# Changing a minibinder against [Ribosomal protein bS18]-alanine N-acetyltransferase

Target, from Gammaproteobacteria: MSAVLQLSEFAIRPMQQIDITNIMLIETVAYTHPWTEGIFRDCLRVGYPAWVLEQNGILLGYALLSIVLDEAHILNLCIHPDYQRCGHGQRLLSHLFEIACQQHLKTMLLEVRASNTAAYRLYTMMGFIEVGIRKHYYPTDNIHIREHALILTKIL

Starting binder: MKIDKIRRRALEKILEKFVKDDSLREKVLEMYDEGKGSSKEIVDFVLSKDPSVPKLLFTLDLEILLKP

In silico complex, binder last:
Amino acid sequence: MSAVLQLSEFAIRPMQQIDITNIMLIETVAYTHPWTEGIFRDCLRVGYPAWVLEQNGILLGYALLSIVLDEAHILNLCIHPDYQRCGHGQRLLSHLFEIACQQHLKTMLLEVRASNTAAYRLYTMMGFIEVGIRKHYYPTDNIHIREHALILTKIL
Amino acid sequence: MKIDKIRRRALEKILEKFVKDDSLREKVLEMYDEGKGSSKEIVDFVLSKDPSVPKLLFTLDLEILLKP
């Protein structure tokens, strides 16, 4: 069967321990200050909801939530840099909304670098609003300068 | 329904995720009930008894719940 006859398909499924090696390949190219492999393994072990996005068996992105009280906090939402701006971020975020609504949660929250205008536009297009700022929160390439985090929330 | 009861129940759920020892969980809830339950105090106490608890994630959930 030639590749021309193969249909393109994607899937969102629960993250598993076997995914973490490939997740780290994405995490390290996507972020200057990536999570460690241990953080991802701990998230799965303690039971944080976590999902991966695949296309034709290739991992394109992932997301993780923490649920406390009636709030879902997006801890990480990442699409491989080569596959960004193709609607995959919106697709994965919509899945997280569905999960939160199924659990009858009232709000979603996240923090995003002030400089990450692409993520900010995605979140505001998807109904998040800016409700706060953590001054000098994120590290930068200059050890003496830290970047602000914008706090965004969505009512579900 | 009272906010304190809801927060205490959420603390119980967080403890069930991170702390398997029933006795240790009950001691943390006692700390909370006595007003000695800041995120830092709880994290430091739990890690002193069970260093295998993932500090970063445990601190995260407690800070969301307890907010200094």

All structures and outcomes here are computed predictions, not measurements.

## Round 1: Leu65 to Ile

Problem: Each round changes the parent sequence, the best binder so far. In helix 4, Leu65 touches target Val68 and Leu69. Could Ile weaken the interaction?

Solution: Yes, weaker binding is predicted. Ile65 keeps Leu69 but loses Val68, perhaps because it branches nearer the backbone. Binder Ile6 gains target Leu69, while binder Leu60 loses target Leu75.

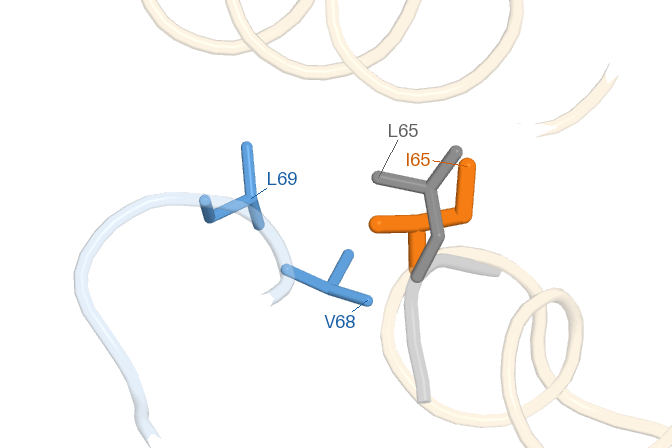
Leu65 to Ile beside Val68 and Leu69, with the old side chain gray, the new orange and target residues blue. These views use one predicted model apiece and draw its polar contacts as dashes; the text follows the consensus of the predictions, so the two can differ.

## Round 2: Ile6 to Met, Ile64 to Leu

Problem: Ile6 (helix 1) grazes target Leu69; Ile64 (helix 4) meets target Val68 and His73. Might Met6 with Leu64 bind more poorly?

Solution: No, predicted binding is similar, and the parent stays. Met6 still grazes Leu69, Leu64 keeps only Val68, and binder Phe18 loses target Tyr48. These hydrophobic swaps seem tolerated together.

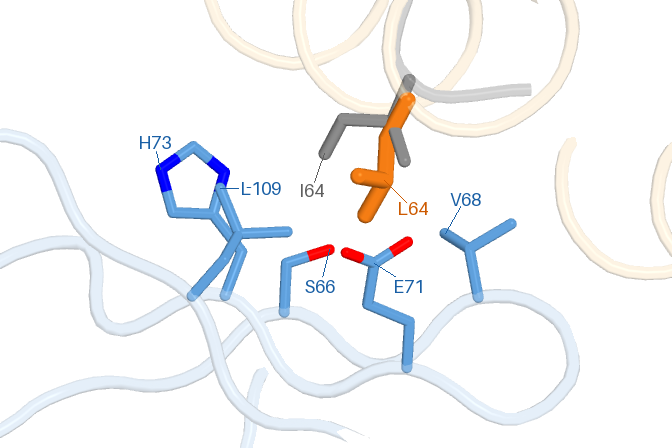
Ile64 to Leu near target Val68 and His73.

## Round 3: Leu57 to Val

Problem: Leu57 (helix 4) nestles against target Asp42, Cys43 and Tyr48, and its backbone hydrogen-bonds to Tyr48. Can a Val variant out-bind the parent sequence?

Solution: No, it is predicted to fall far short. Val57 preserves the Tyr48 interactions but seems too short to reach Asp42 and Cys43.

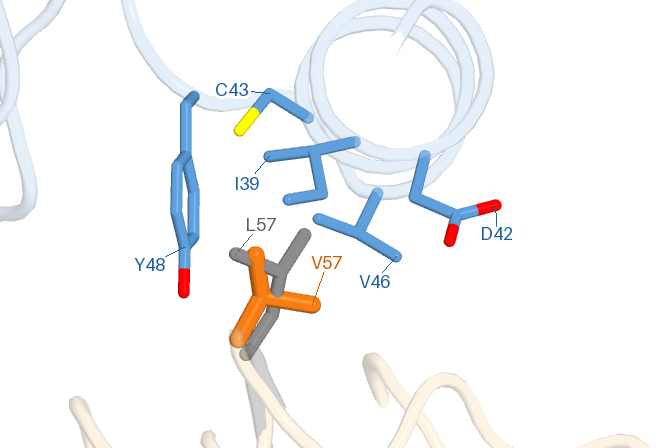
Leu57 to Val near target Asp42, Cys43 and Tyr48.

## Round 4: Phe18 to Ile, Leu57 to Thr

Problem: Phe18 (helix 1) rests on target Val46 and Tyr48, the tyrosine Leu57 also touches. Do Ile18 and Thr57 improve or worsen binding?

Solution: They greatly worsen predicted binding, and the model cannot place the binder reliably. Shrinking both side chains may leave Tyr48 poorly covered.

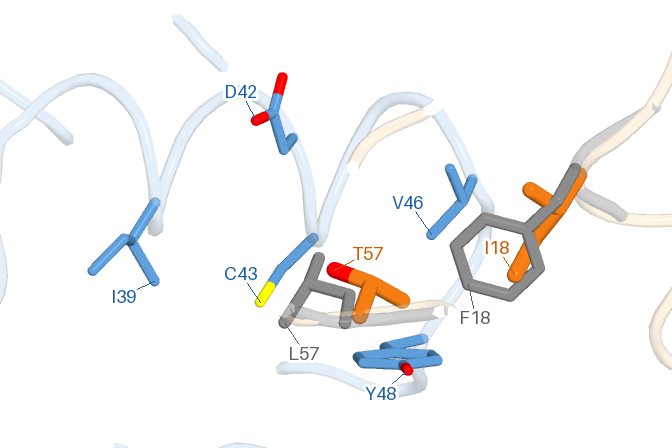
Phe18 to Ile and Leu57 to Thr, laid onto the earlier pose near target Val46 and Tyr48.

## Round 5: Phe18 to Trp, Leu56 to Met

Problem: Phe18 covers target Val46 and Tyr48; Leu56 (helix 4) touches target Ile39. What effect is expected from Trp18 with Met56?

Solution: Binding is expected to diminish sharply, with no dependable pose. Trp may fit poorly in Phe's place, but Met56 could share the blame.

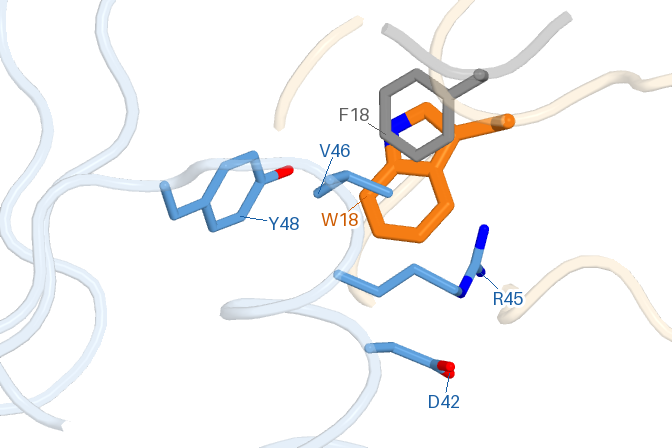
Phe18 to Trp near target Val46 and Tyr48.

## Round 6: Ala10 to Leu, Phe18 to Met

Problem: In helix 1, Ala10 touches target Leu69, and Phe18 target Val46 and Tyr48. Where does Leu10 with Met18 stand against the parent sequence?

Solution: Far behind, by prediction. The binder shifts: Leu10 skims target His73, Met18 finds no lasting partner, and binder Lys13 meets Leu69. Binder Leu57 loses its hydrogen bond to Tyr48, Asp61 its packing there, and Leu60 its contact with target Leu75. Added bulk or the missing ring could be responsible.

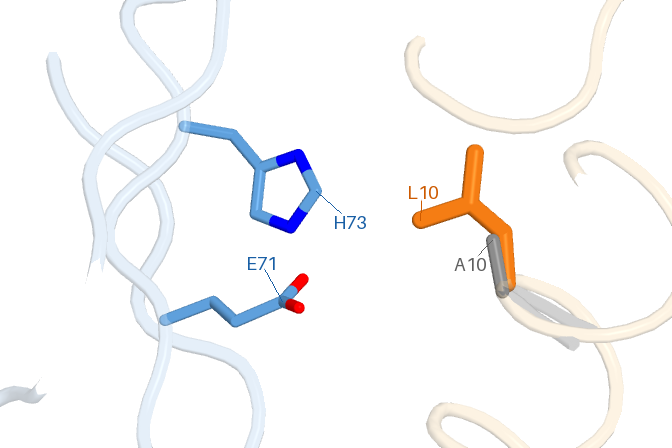
Ala10 to Leu near target Glu71 and His73, with the old binder laid onto the new pose.

## Round 7: Ile6 to Val, Pro54 to Met

Problem: Ile6 brushes target Leu69, and Pro54, in a loop, touches target Asp42. Could Val6 with Met54 weaken the interaction?

Solution: Yes, it is predicted to weaken. Val6 still brushes Leu69 and Met54 adds target Arg45 and Val46, but binder Phe18 loses target Tyr48. Proline's rigidity may matter more than extra reach.

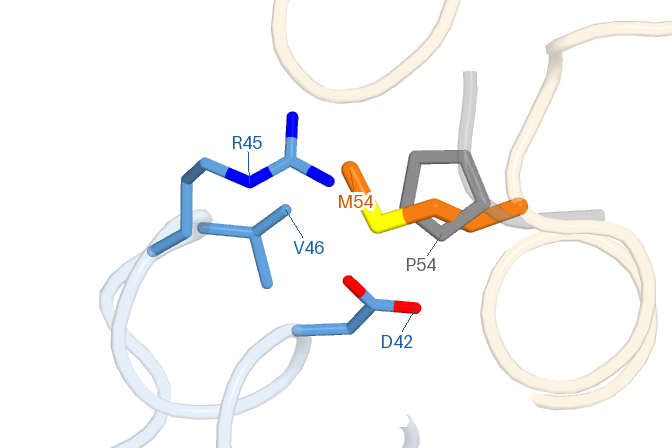
Pro54 to Met near target Asp42, Arg45 and Val46.

## Round 8: Ile6 to Lys, Leu57 to Pro

Problem: Ile6 grazes target Leu69, while Leu57 spans target Asp42, Cys43 and Tyr48. Might Lys6 with Pro57 bind more poorly?

Solution: Yes, much poorer binding is expected. Lys6 settles against Leu69, but Pro57 keeps only the Tyr48 interactions, and binder Asp61 loses target Val68. The resemblance to Val57 casts suspicion on the proline.

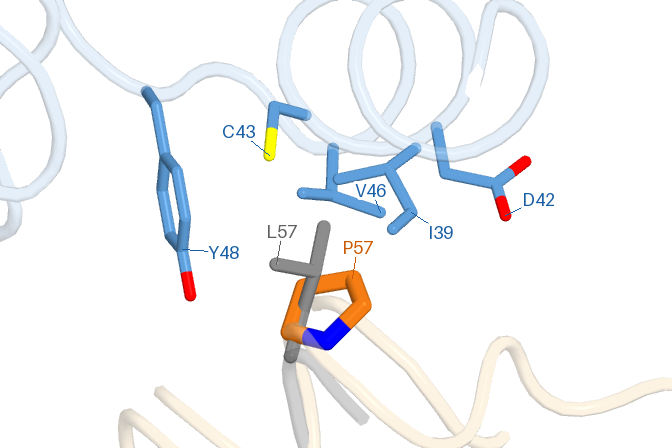
Leu57 to Pro near target Asp42, Cys43 and Tyr48.

## Round 9: Ile64 to Val

Problem: Ile64 touches Val68 and His73 on the target's strands. Can a Val variant out-bind the parent sequence?

Solution: No, it falls short in the prediction. Val64 loses His73, but so did Leu64 in a pair that tied, so smaller size may be the better explanation.

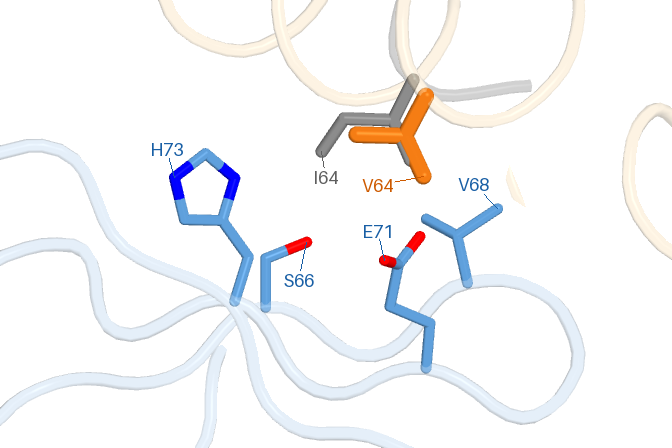
Ile64 to Val near target Val68 and His73.

## Round 10: Ile64 to Arg

Problem: Ile64 offers target Val68 and His73 only nonpolar contact. Does Arg improve or worsen binding?

Solution: It improves predicted binding, and this variant becomes the parent sequence. Arg64 keeps both contacts, forms a salt bridge with target Glu71, and hydrogen-bonds to target Ser66 and the backbones of Ser66 and Glu71. Its long stem apparently replaces Ile's packing while its charged tip reaches polar partners. Binder Leu60 loses target Leu75.

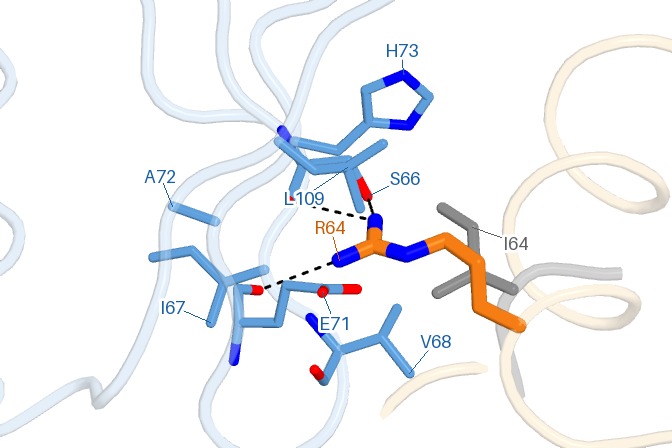
Ile64 to Arg among target Ser66, Val68, Glu71 and His73.

## Round 11: Leu57 to His

Problem: Leu57 still lies against target Asp42, Cys43 and Tyr48. What is the expected effect of His?

Solution: Binding is expected to drop steeply, and no trustworthy pose emerges. A flat, polar ring probably suits this site poorly.

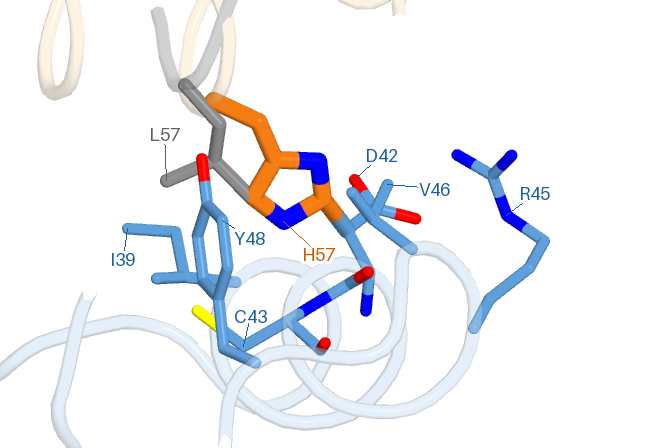
Leu57 to His near target Asp42, Cys43 and Tyr48.

## Round 12: Lys17 to Gln, Leu56 to Trp

Problem: Lys17 (helix 1) touches target Val46 and Tyr48; Leu56 now only skims target Ile39. Where does Gln17 with Trp56 stand?

Solution: About level in predicted binding, so the parent stays. Gln17 trades its packing for a hydrogen bond to Val46's backbone, and Trp56 contacts target Trp35 and Ile39. Gains and losses may cancel.

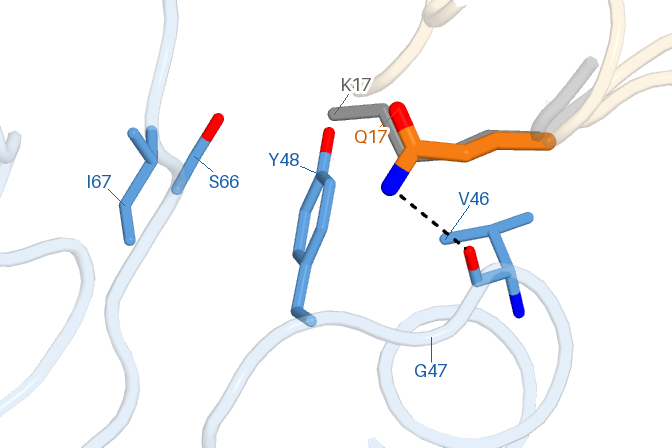
Lys17 to Gln near target Val46 and Tyr48.

## Round 13: Ile6 to Lys, Lys17 to Gln

Problem: Ile6 grazes target Leu69, and Lys17 leans on target Val46 and Tyr48. Could Lys6 with Gln17 weaken the interaction?

Solution: Unlikely; stronger binding is predicted, and both changes join the parent sequence. Lys6 lies against Leu69, plausibly using its long stem. Gln17 both touches Val46 and hydrogen-bonds to its backbone. Neither change is tested alone, so the credit belongs to the pair.

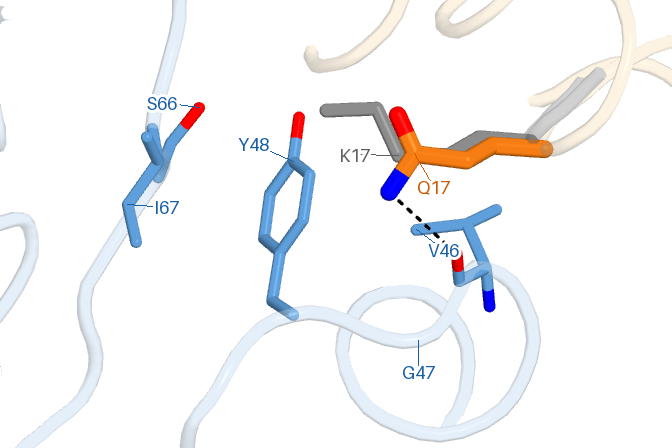
Lys17 to Gln beside target Val46, Gly47 and Tyr48.

## Round 14: Leu56 to Trp

Problem: Leu56 makes only glancing contact with target Ile39. Might a Trp variant bind more poorly?

Solution: No, binding should be similar by prediction, and Leu stays. Trp56 again reaches target Trp35 and Ile39, suggesting that this patch accepts bulk without rewarding it.

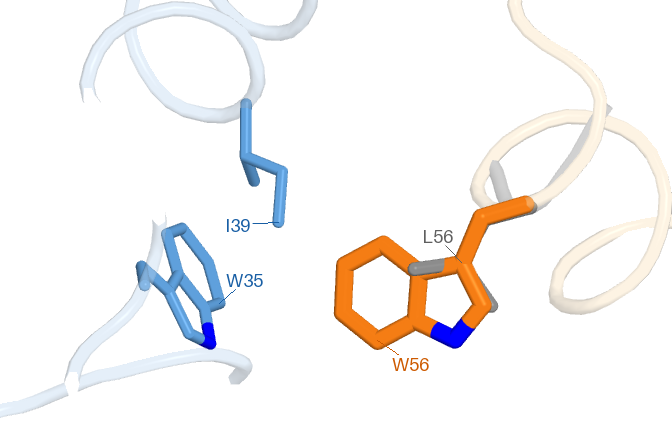
Leu56 to Trp beside target Trp35 and Ile39.

## Round 15: Leu57 to Val

Problem: Leu57 retains target Asp42, Cys43 and Tyr48. With Lys6, Gln17 and Arg64 present, can Val57 out-bind the parent sequence?

Solution: No, it is predicted to trail badly. Asp42 and Cys43 are lost again, though binder Leu56 gains target Ile39. Improvements elsewhere apparently cannot replace Leu57's reach.

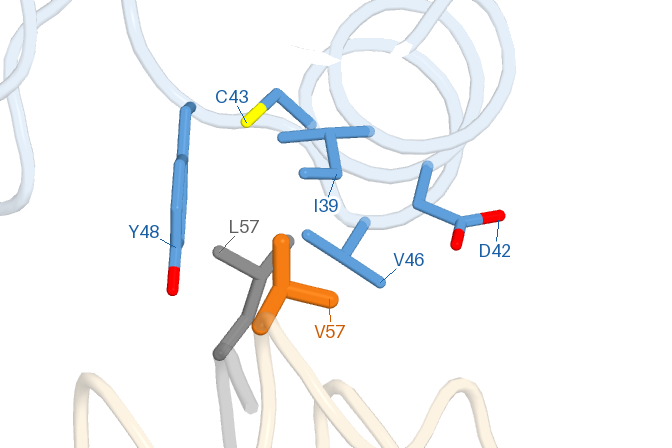
Leu57 to Val beside target Asp42, Cys43 and Tyr48.

## Round 16: Ser52 to Tyr, Pro54 to Tyr

Problem: In the loop, Ser52 brushes target Arg45 and Pro54 touches target Asp42. Does Tyr at both improve or worsen binding?

Solution: It worsens predicted binding greatly. Tyr52 has no stable partner, Tyr54 adds target Arg45 and Val46, and binder Ile14 loses target Val68. As with Met54, removing proline may unsettle the loop.

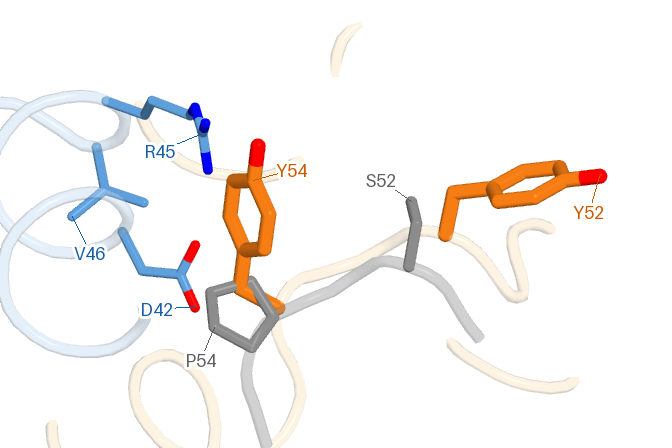
Ser52 to Tyr and Pro54 to Tyr near target Asp42, Arg45 and Val46.

## Round 17: Lys6 to His, Arg7 to Trp

Problem: In helix 1, Lys6 rests on target Leu69 and Arg7 grazes it. What is the expected effect of His6 with Trp7?

Solution: Binding is expected to diminish greatly. His6 lets go of Leu69, Trp7 takes it up, and binder Ser52 gains a backbone hydrogen bond to target Arg45. These contacts hardly explain the drop; losing positive charge near target Asp70 might.

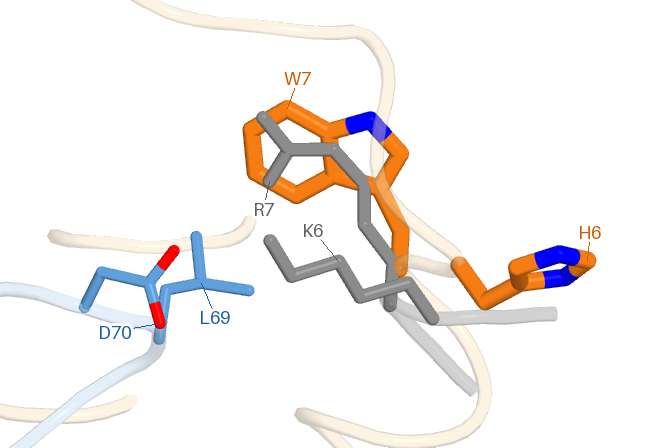
Lys6 to His and Arg7 to Trp near target Leu69 and Asp70.

## Round 18: Ser38 to Thr

Problem: Ser38, in a loop, has no lasting target contact. Where does the Thr variant stand?

Solution: Level with the parent sequence in the prediction, so Ser stays. Thr38 also lacks a partner, which probably explains the tie.

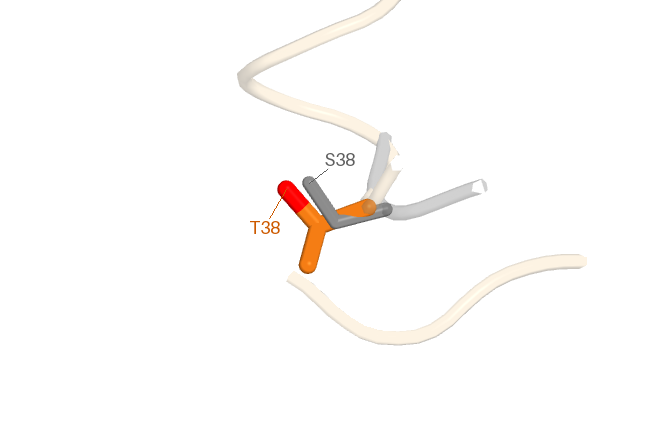
Ser38 to Thr, with no target residue close enough to draw.

## Round 19: Glu16 to Lys

Problem: Glu16 (helix 1) makes no consistent target contact. Could Lys weaken the interaction?

Solution: Unlikely; predicted binding stays similar, and Glu remains. Lys16 is equally unengaged, so charge here seems unimportant.

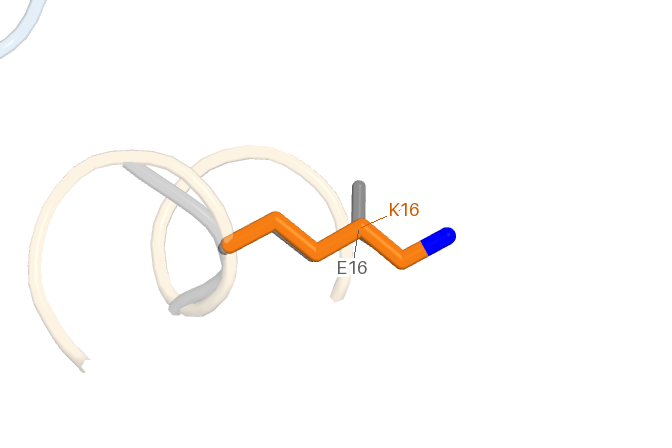
Glu16 to Lys, with no target residue near enough to show.

## The best design and what the target wants

The best design comes from round 13 and carries Lys6, Gln17 and Arg64. Its modelled interface is confident, and it is predicted to bind far better than the start.

Final binder: MKIDKKRRRALEKILEQFVKDDSLREKVLEMYDEGKGSSKEIVDFVLSKDPSVPKLLFTLDLERLLKP

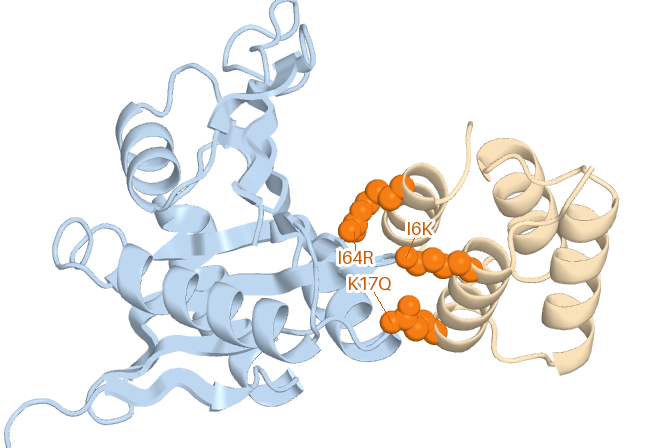
The final complex, target pale blue and binder pale orange, with side chains that differ from the start as orange spheres.

On helix 4, the predictions favor Leu57 against target Asp42, Cys43 and Tyr48, and a long, positive Arg64 reaching target Ser66 and Glu71. Leu is preferred to Ile at binder position 65, beside target Leu69. Binder Asp61, never varied, hydrogen-bonds to target Tyr48 and Ser66.

On helix 1, they favor Lys6 at target Leu69 together with a polar Gln17 at target Val46. Small Ala10, aromatic Phe18 and the loop's rigid Pro54 look worth keeping, though each is changed only in pairs.

The predictions argue against shorter or polar side chains at binder position 57, Val at 64, and bulky replacements in the loop at 52 and 54. Trp56 and the distant changes at 16 and 38 bring no predicted gain.